Replacements in a minibinder against a Microcella cupin domain protein

The target was the (S)-ureidoglycine aminohydrolase cupin domain-containing protein from Microcella.

Target sequence: MPTTVLLRNAPEHAIAAFAPKPTTLTPGQSEGVTDVWAAPGVSPGPVEAGIWEATAGSFTATRDGYHEICYLVSGRVTLVEDGEDPLELQAGDLFVTPAGWRGVWHVHEPLRKVFVIIPTA

Starting binder sequence: MLSSEELFEILSELAEEYGAEIDEDKGIVTFELEGVPLEINAKKTEMSEKVLQKLVDYIKKKYEEALQ

Co-folded model of the target and the binder:
């Protein structure tokens, strides 16, 4: 029976563990995630929702085979991407990095986002 | 995608312009953007030429702003 899946108070939620950011360009940068929901039985893969945080630093990122909807809960980041001037983002911003996106995230201060990952066909 | 050699060459030229750190043996170029280190290991980093061009422009902008 489907029921509401809830994480209370996203801004203050305590993420249990942080680990080194694999694609970091800043020594010591770490990230953490709390998974909230993954939709089983959705092809080509699960839709996922959760909360993510990273410490200040830069990292490379790609969106191979999925879109990611992001809402920034706290922090500031600059996205450096193909074909556009650097995009300055801050808490309160809602944005999408669509499938095929590639670039660098330059995180100015601890950055927390709510994310939804949507696989593509 | 750029080869490791192409990535290192482009980043090294930028680093020489602004006095940033180059480790030629390890293939690492290190910039500092608003107090946050950006250490690019050309042997381990995947980056397209177009994204690198935008990153170079951003790094230049930040170094020029710091000279103000």
């Amino acid at each position: 029976m489907p029921t509401t899946v809830l994480l209370r108070n996203a801004p203050e939620h305590a993420i249990a563990a942080f680990a080194p950011k694999p694609t970091t360009l800043t020594p010591g940068q770490s990230e953490g995630v709390t998974d909230v929901w993954a939709a089983p039985g959705v092809s080509p893969g699960p839709v996922e929702a959760g909360i993510w945080e990273a410490t200040a630093g830069s990292f490379t990122a790609t969106r191979d085979g999925y879109h990611e909807i992001c809402y920034l809960v706290s922090g500031r980041v600059t996205l450096v991407e193909d074909g556009e001037d650097p995009l300055e983002l801050q808490a309160g911003d809602l944005f999408v990095t669509p499938a095929g996106w590639r670039g660098v995230w330059h995180v100015h201060e601890p950055l927390r986002k709510v994310f939804v990952i949507i696989p593509t066909a | 995608m750029l080869s490791s050699e192409e990535l290192f060459e482009i980043l090294s030229e930028l680093a020489e312009e602004y006095g940033a750190e180059i480790d030629e043996d390890k293939g690492i170029v290190t910039f500092e953007l608003e107090g946050v280190p950006l250490e690019i290991n050309a042997k381990k980093t995947e980056m397209s030429e177009k994204v690198l061009q935008k990153l170079v422009d951003y790094i230049k902008k930040k170094y020029e702003e710091a000279l103000q």

All structures and changes in binding described here were predicted, not measured.

(1) The first mutant had lysine in place of Met1 and arginine in place of Glu39. Met1 had grazed target Arg102, while Glu39, in binder strand 3, had shared a backbone hydrogen bond with target Leu25 and packed against Pro27. Predicted binding was far worse than for the starting design, which remained the incumbent. No reliable pose emerged, and neither replacement could be blamed separately.

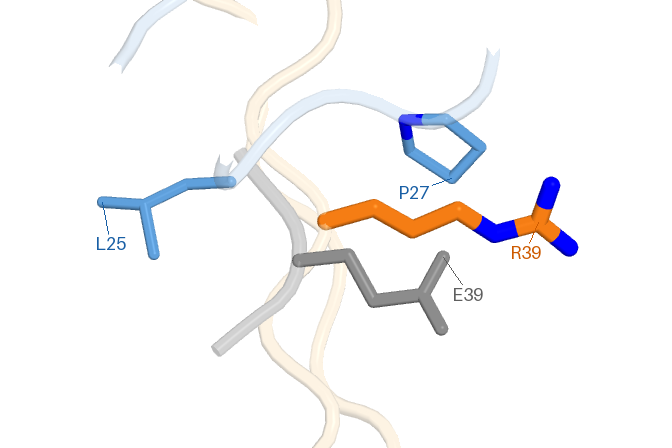
Arginine (orange) in place of Glu39 (gray), with target Leu25 and Pro27 in blue. The close-ups each come from a single predicted structure, whose polar contacts are dashed; the text follows the consensus of the predictions, so the two can differ.

(2) Phenylalanine in place of Glu34 was paired with lysine in place of Tyr58. Glu34, in a loop, had hydrogen-bonded to target His108. Tyr58, in helix 2, had hydrogen-bonded to target Thr78 and covered Thr78, Val80, Pro86 and His106. Incorporating both was predicted to reduce affinity sharply. The pose became uncertain, possibly because a flexible, charged chain could not cover that patch as a ring did.

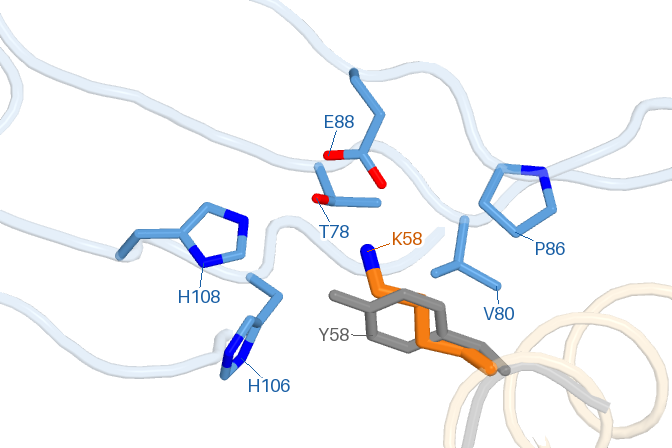
Lysine in place of Tyr58, overlaid on the earlier pose, with target Thr78, Val80, Pro86 and His106.

(3) Tyrosine in place of Glu39 altered only the residue paired with target Leu25 and lying against Pro27. The computed verdict was strong destabilization of binding. The binder could not be placed reliably, suggesting that a bulky ring was poorly accommodated beside the backbone pairing.

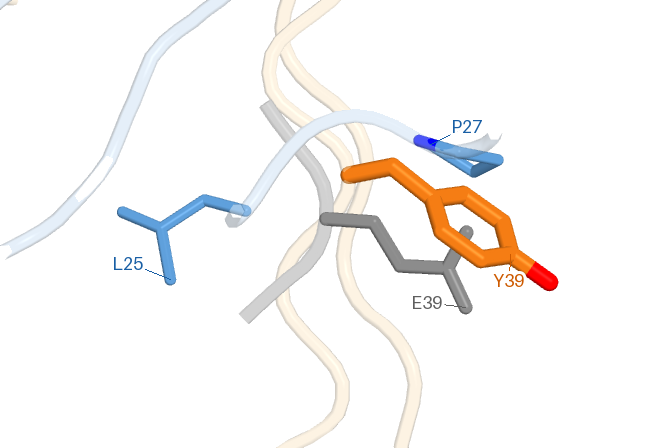
Tyrosine in place of Glu39, with target Leu25 and Pro27.

(4) Isoleucine in place of Leu38 came with glutamate in place of Lys50. Leu38, in strand 3, had touched target Leu25, and Lys50, in helix 2, target Asp82. The mutant was expected to surpass the incumbent in binding, and succeeded it. Ile38 kept target Leu25 and added Ser58 and His106, while Glu50 stayed against target Asp82 and binder Glu34 lost its hydrogen bond. Broader packing by a β-branched residue, a shape suited to strands, may have outweighed the pairing of like charges.

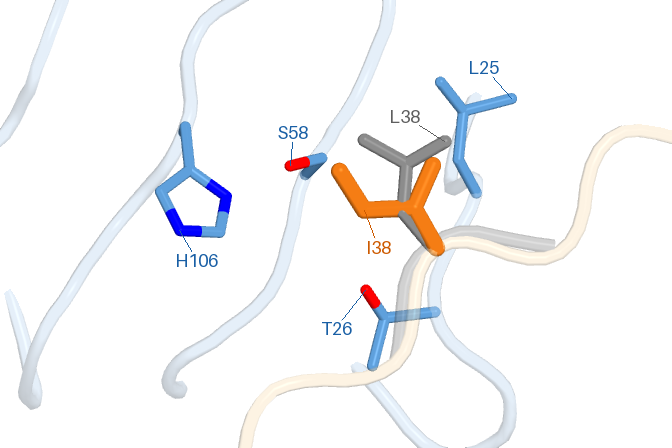
Isoleucine in place of Leu38, with target Leu25, Ser58 and His106.

(5) Isoleucine in place of Val36 enlarged a strand 3 residue that had rested on target Ala56, Gly57 and His106. There was reason to expect binding of about the same strength, and the incumbent stayed. Ile36 exchanged target Ala56 for His108, apparently an even trade.

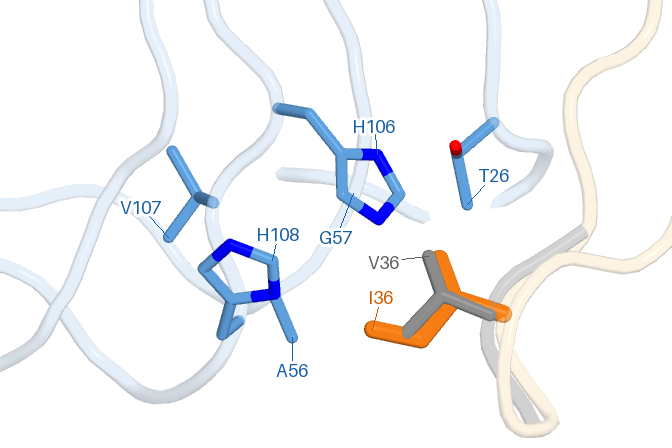
Isoleucine in place of Val36, with target Ala56, Gly57, His106 and His108.

(6) Isoleucine in place of Val36 returned alongside lysine in place of Glu46, a loop residue without steady target contact. According to the prediction, this mutant bound better, and it became the incumbent. Ile36 packed as in mutant 5, Lys46 made no steady contact, and binder Lys54 regained a salt bridge to target Asp85 seen in the starting design. Since Ile36 alone was neutral, Lys46 made the difference here, perhaps through longer-range attraction to the target's acidic loop.

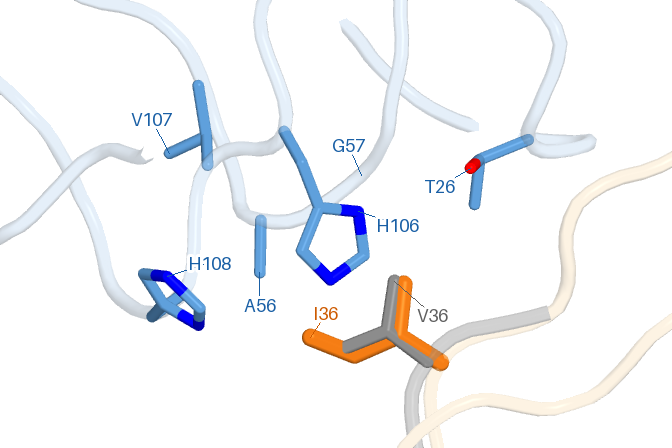
Isoleucine in place of Val36, with target Gly57, His106 and His108.

(7) Valine in place of Glu39, beside target Leu25 and Pro27, accompanied leucine in place of Tyr58, which had covered target Thr78, Val80, Pro86 and His106. Modelled binding was worse than the incumbent's. Val39 preserved the old contacts, but Leu58 only brushed target Thr78. Elsewhere, binder Ser48 and Glu50 gained hydrogen bonds while Lys54 lost its salt bridge. Loss of the ring's broad packing seemed the likeliest cause.

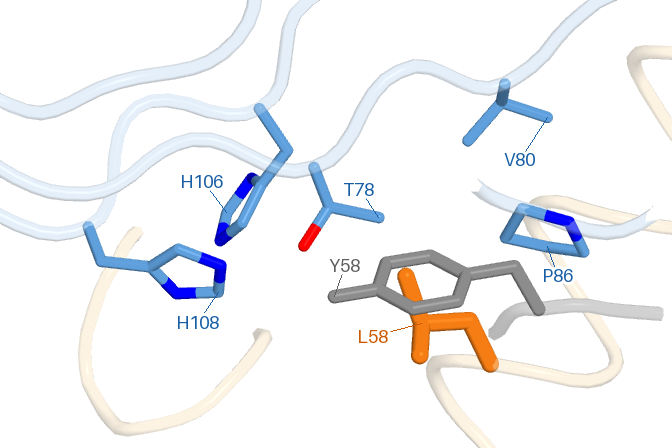
Leucine in place of Tyr58, with target Thr78, Val80, Pro86 and His106.

(8) Valine in place of Ile40 shortened a strand 3 side chain that had lain against target Leu25. The replacement was predicted to boost affinity and was carried forward. Val40 only skimmed target Leu25, so the contacts did not explain the gain.

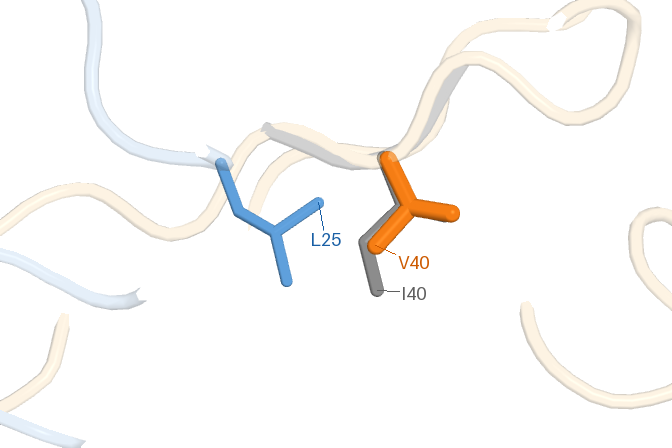
Valine in place of Ile40, with target Leu25.

(9) Aspartate in place of Ser48 was combined with tyrosine in place of Lys54. Ser48, in a loop, had grazed target Arg102, while Lys54, in helix 2, had touched target Glu84 and formed the salt bridge to Asp85. The pair was computed to be strongly destabilizing for binding. No dependable pose remained, and adding negative charge while removing positive charge plausibly suited this acidic loop poorly.

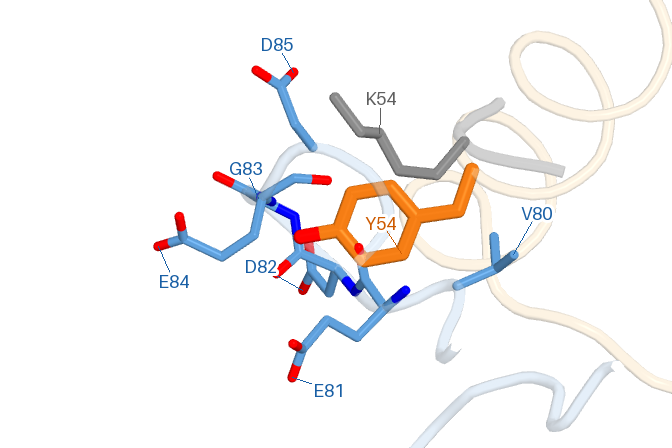
Tyrosine in place of Lys54, overlaid on the earlier pose, with target Gly83, Glu84 and Asp85.

(10) This mutant carried isoleucine in place of Leu33, tyrosine in place of Glu39 and serine in place of Val51. Leu33, in strand 2, had contacted target His106; Glu39, target Leu25 and Pro27; and Val51, in helix 2, target Arg102 and Gly103. Binding was expected to fall far short of the incumbent's. The pose was unresolved, and Tyr39, unfavorable alone in mutant 3, may have been sufficient cause.

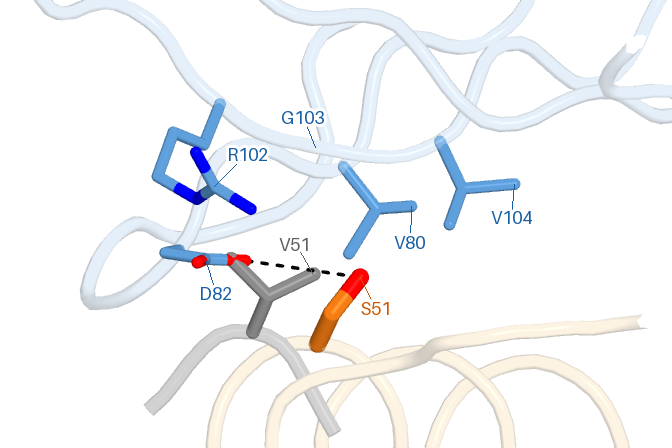
Serine in place of Val51, with target Asp82, Arg102 and Gly103.

(11) Valine in place of Ile38, valine in place of Glu39 and aspartate in place of Glu50 were introduced together. Ile38 had touched target Leu25, Ser58 and His106; Glu39, target Leu25 and Pro27; and Glu50, target Asp82. There was reason to expect stronger binding, and the mutant became the incumbent. Val38 gave up target His106, Val39 retained the backbone bond and packing, and Asp50 remained near the like-charged target Asp82. No new contact explained the gain, although consecutive valines may have steadied strand 3.

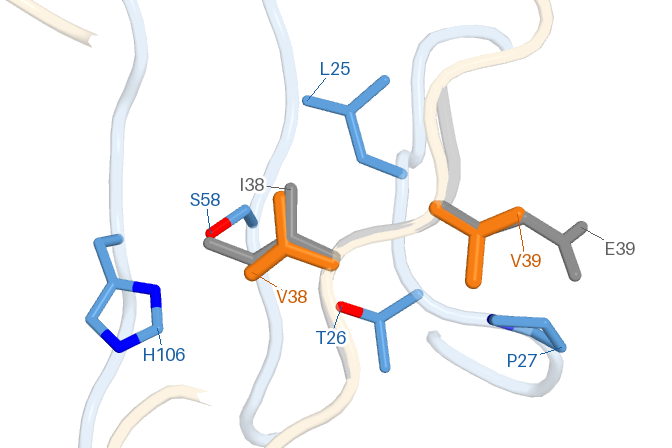
Valines in place of Ile38 and Glu39, with target Leu25, Pro27, Ser58 and His106.

(12) Arginine in place of Met1, which had brushed target Arg102, came with isoleucines in place of Val39 and Val40, both in contact with target Leu25. According to the prediction, binding was worse than the incumbent's. Ile39 kept the backbone bond and the contact with target Pro27, but Arg1 and Ile40 had no steady partners. Binder Val51 lost target Asp82, though contacts formed elsewhere. Together with mutant 8, this suggested that the smaller valine fitted position 40 better.

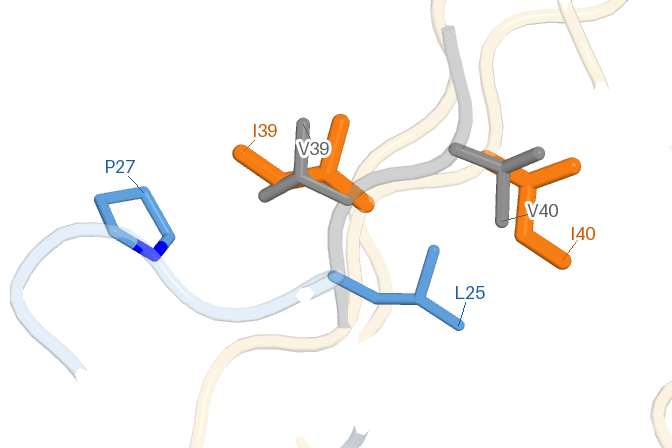
Isoleucines in place of Val39 and Val40, with target Leu25 and Pro27.

(13) Phenylalanines stood in place of Leu33, which had touched target His106, and Lys54, which had lain along target Gly83 and Glu84. Predicted binding was far worse. No trustworthy pose was found, perhaps because one ring crowded the histidine or the other suited the acidic loop poorly.

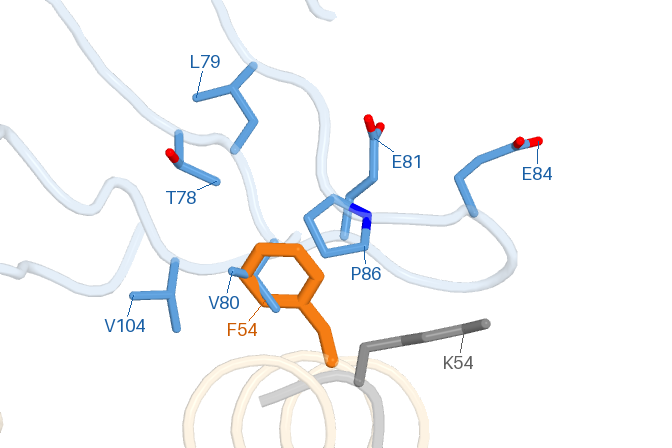
Phenylalanine in place of Lys54, overlaid on the earlier pose, with target Val80, Glu84 and Pro86.

(14) Lysine in place of Leu33, isoleucine in place of Val38 and glutamate in place of Tyr58 altered residues contacting, respectively, target His106, target Leu25 and Ser58, and the patch around target Val80. Incorporating them was predicted to reduce affinity greatly. The pose was unreliable. As Ile38 had been tolerated earlier, the charges at two packing positions were the likelier cause.

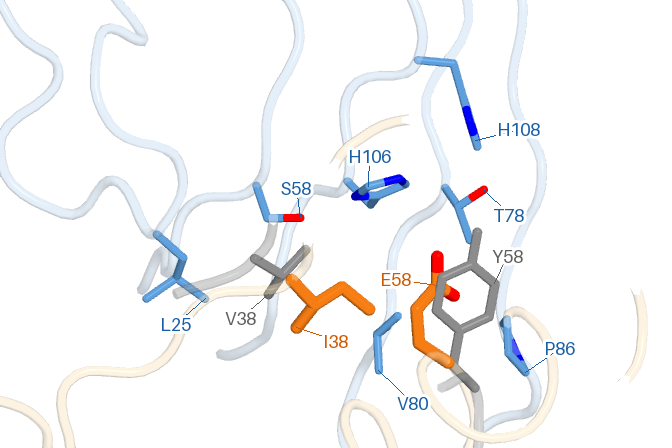
Glutamate in place of Tyr58 and isoleucine in place of Val38, overlaid on the earlier pose, with target Leu25, Ser58, Thr78 and Val80.

(15) Tyrosine in place of Leu33, against target His106, was joined by tryptophan in place of Ser48, at the fringe of target Arg102. The computed verdict was severe destabilization of binding. With no clear pose, crowding by either large ring remained a conjecture.

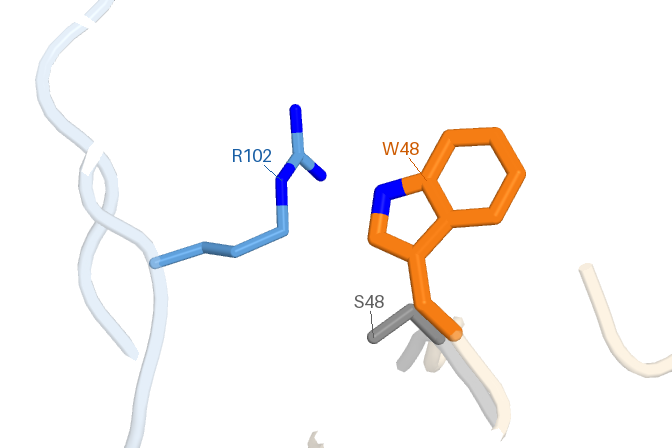
Tryptophan in place of Ser48, overlaid on the earlier pose, with target Arg102.

(16) Histidine in place of Leu33 accompanied leucine in place of Pro37. Leu33 had touched target His106, and Pro37, in strand 3, had met target Thr26 through packing and a backbone hydrogen bond. Binding was expected to fall far below the incumbent's. No convincing pose emerged, possibly reflecting a more polar residue at position 33 or the loss of proline's backbone constraint.

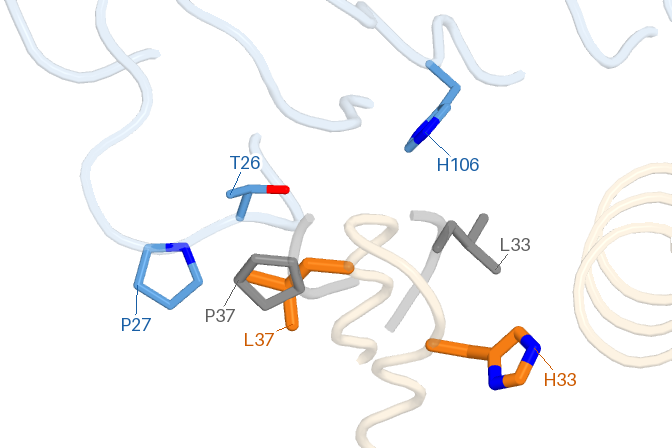
Leucine in place of Pro37 and histidine in place of Leu33, overlaid on the earlier pose, with target Thr26, Pro27 and His106.

(17) This mutant had alanine in place of Met47, lysine in place of Asp50 and threonine in place of Tyr58. Met47, in a loop, had grazed target Thr60 and Val104, Asp50 had adjoined target Asp82, and Tyr58 had covered the patch around target Val80. There was reason to expect much weaker binding. The pose was uncertain. Since the starting design had accommodated Lys50, suspicion fell mainly on the lost ring, though Ala47 may have contributed.

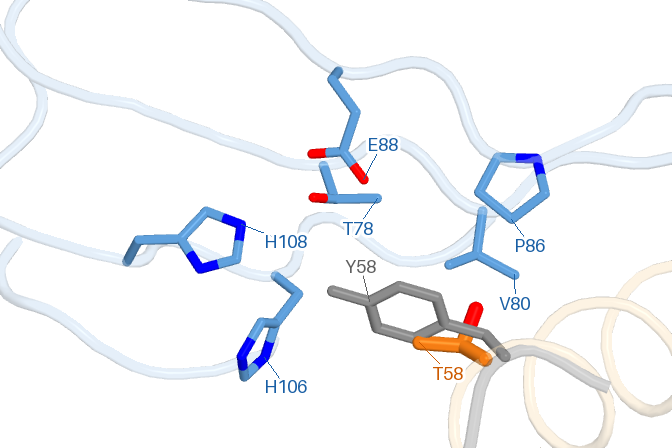
Threonine in place of Tyr58, overlaid on the earlier pose, with target Thr78, Val80, Pro86 and His106.

(18) Serine in place of Glu34, now only lightly touching target His108, came with methionine in place of Val39, beside target Leu25 and Pro27. According to the prediction, the mutant bound far worse. It lacked a reliable pose, perhaps because flexible methionine supported the strand less well than valine, although Ser34 was not tested separately.

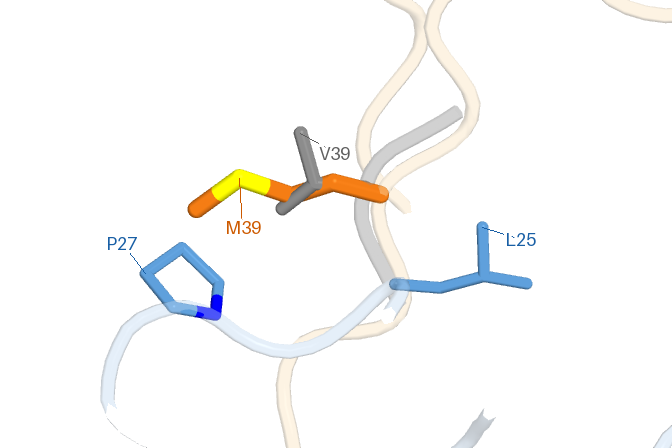
Methionine in place of Val39, overlaid on the earlier pose, with target Leu25 and Pro27.

(19) Glutamine in place of Met1, asparagine in place of Pro37 and tyrosine in place of Met47 were combined. Met1 had brushed target Arg102, Pro37 had hydrogen-bonded to target Thr26, and Met47 had skimmed target Thr60 and Val104. Modelled binding was far worse. No dependable pose resulted, and loss of the proline was again a plausible but unisolated cause.

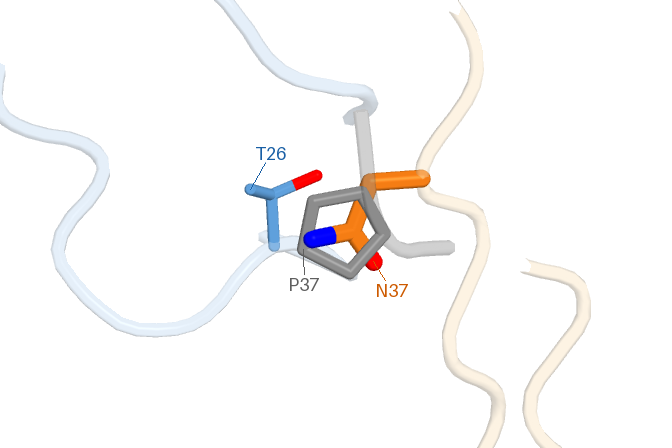
Asparagine in place of Pro37, overlaid on the earlier pose, with target Thr26.

The best design overall was mutant 11, which differed from the start by Ile36, Val38, Val39, Val40, Lys46 and Asp50. It had a confidently modelled interface and was predicted to bind far better than the starting design.

Final binder sequence: MLSSEELFEILSELAEEYGAEIDEDKGIVTFELEGIPVVVNAKKTKMSEDVLQKLVDYIKKKYEEALQ

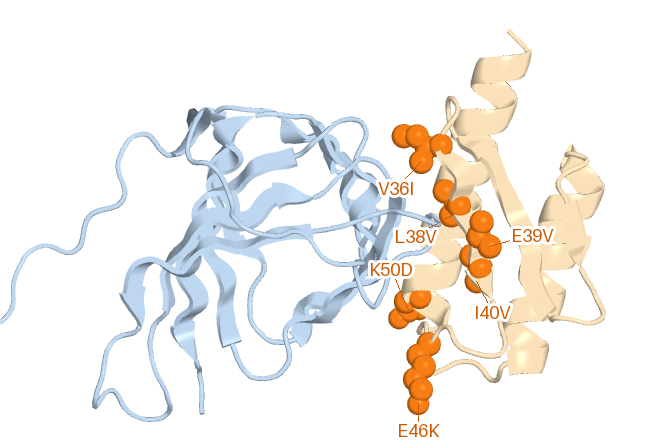
The final complex, with the target pale blue, the binder pale orange and side chains differing from the start as orange spheres.

The predictions favored a compact, largely β-branched strand 3. In it, Ile36 lay against target Gly57, His106 and His108, Pro37 against target Thr26, and valines 38 to 40 around target Leu25, with Val39 supplying the backbone pairing. The best design also retained Leu33 on target His106, Val51 against target Asp82, Arg102 and Gly103, and Tyr58, whose ring covered target Val80, Pro86 and His106 and which hydrogen-bonded to Thr78. Lysine was favored at binder position 54, beside the acidic loop, and at 46, outside the contact surface, although position 50 tolerated an acid.

The predictions disfavored tyrosine at binder position 39 and preferred valine to isoleucine at 40. On the weaker evidence of combined replacements, they also argued against arginine or methionine at 39, aromatic residues at 54, and giving up Leu33, Pro37 or Tyr58.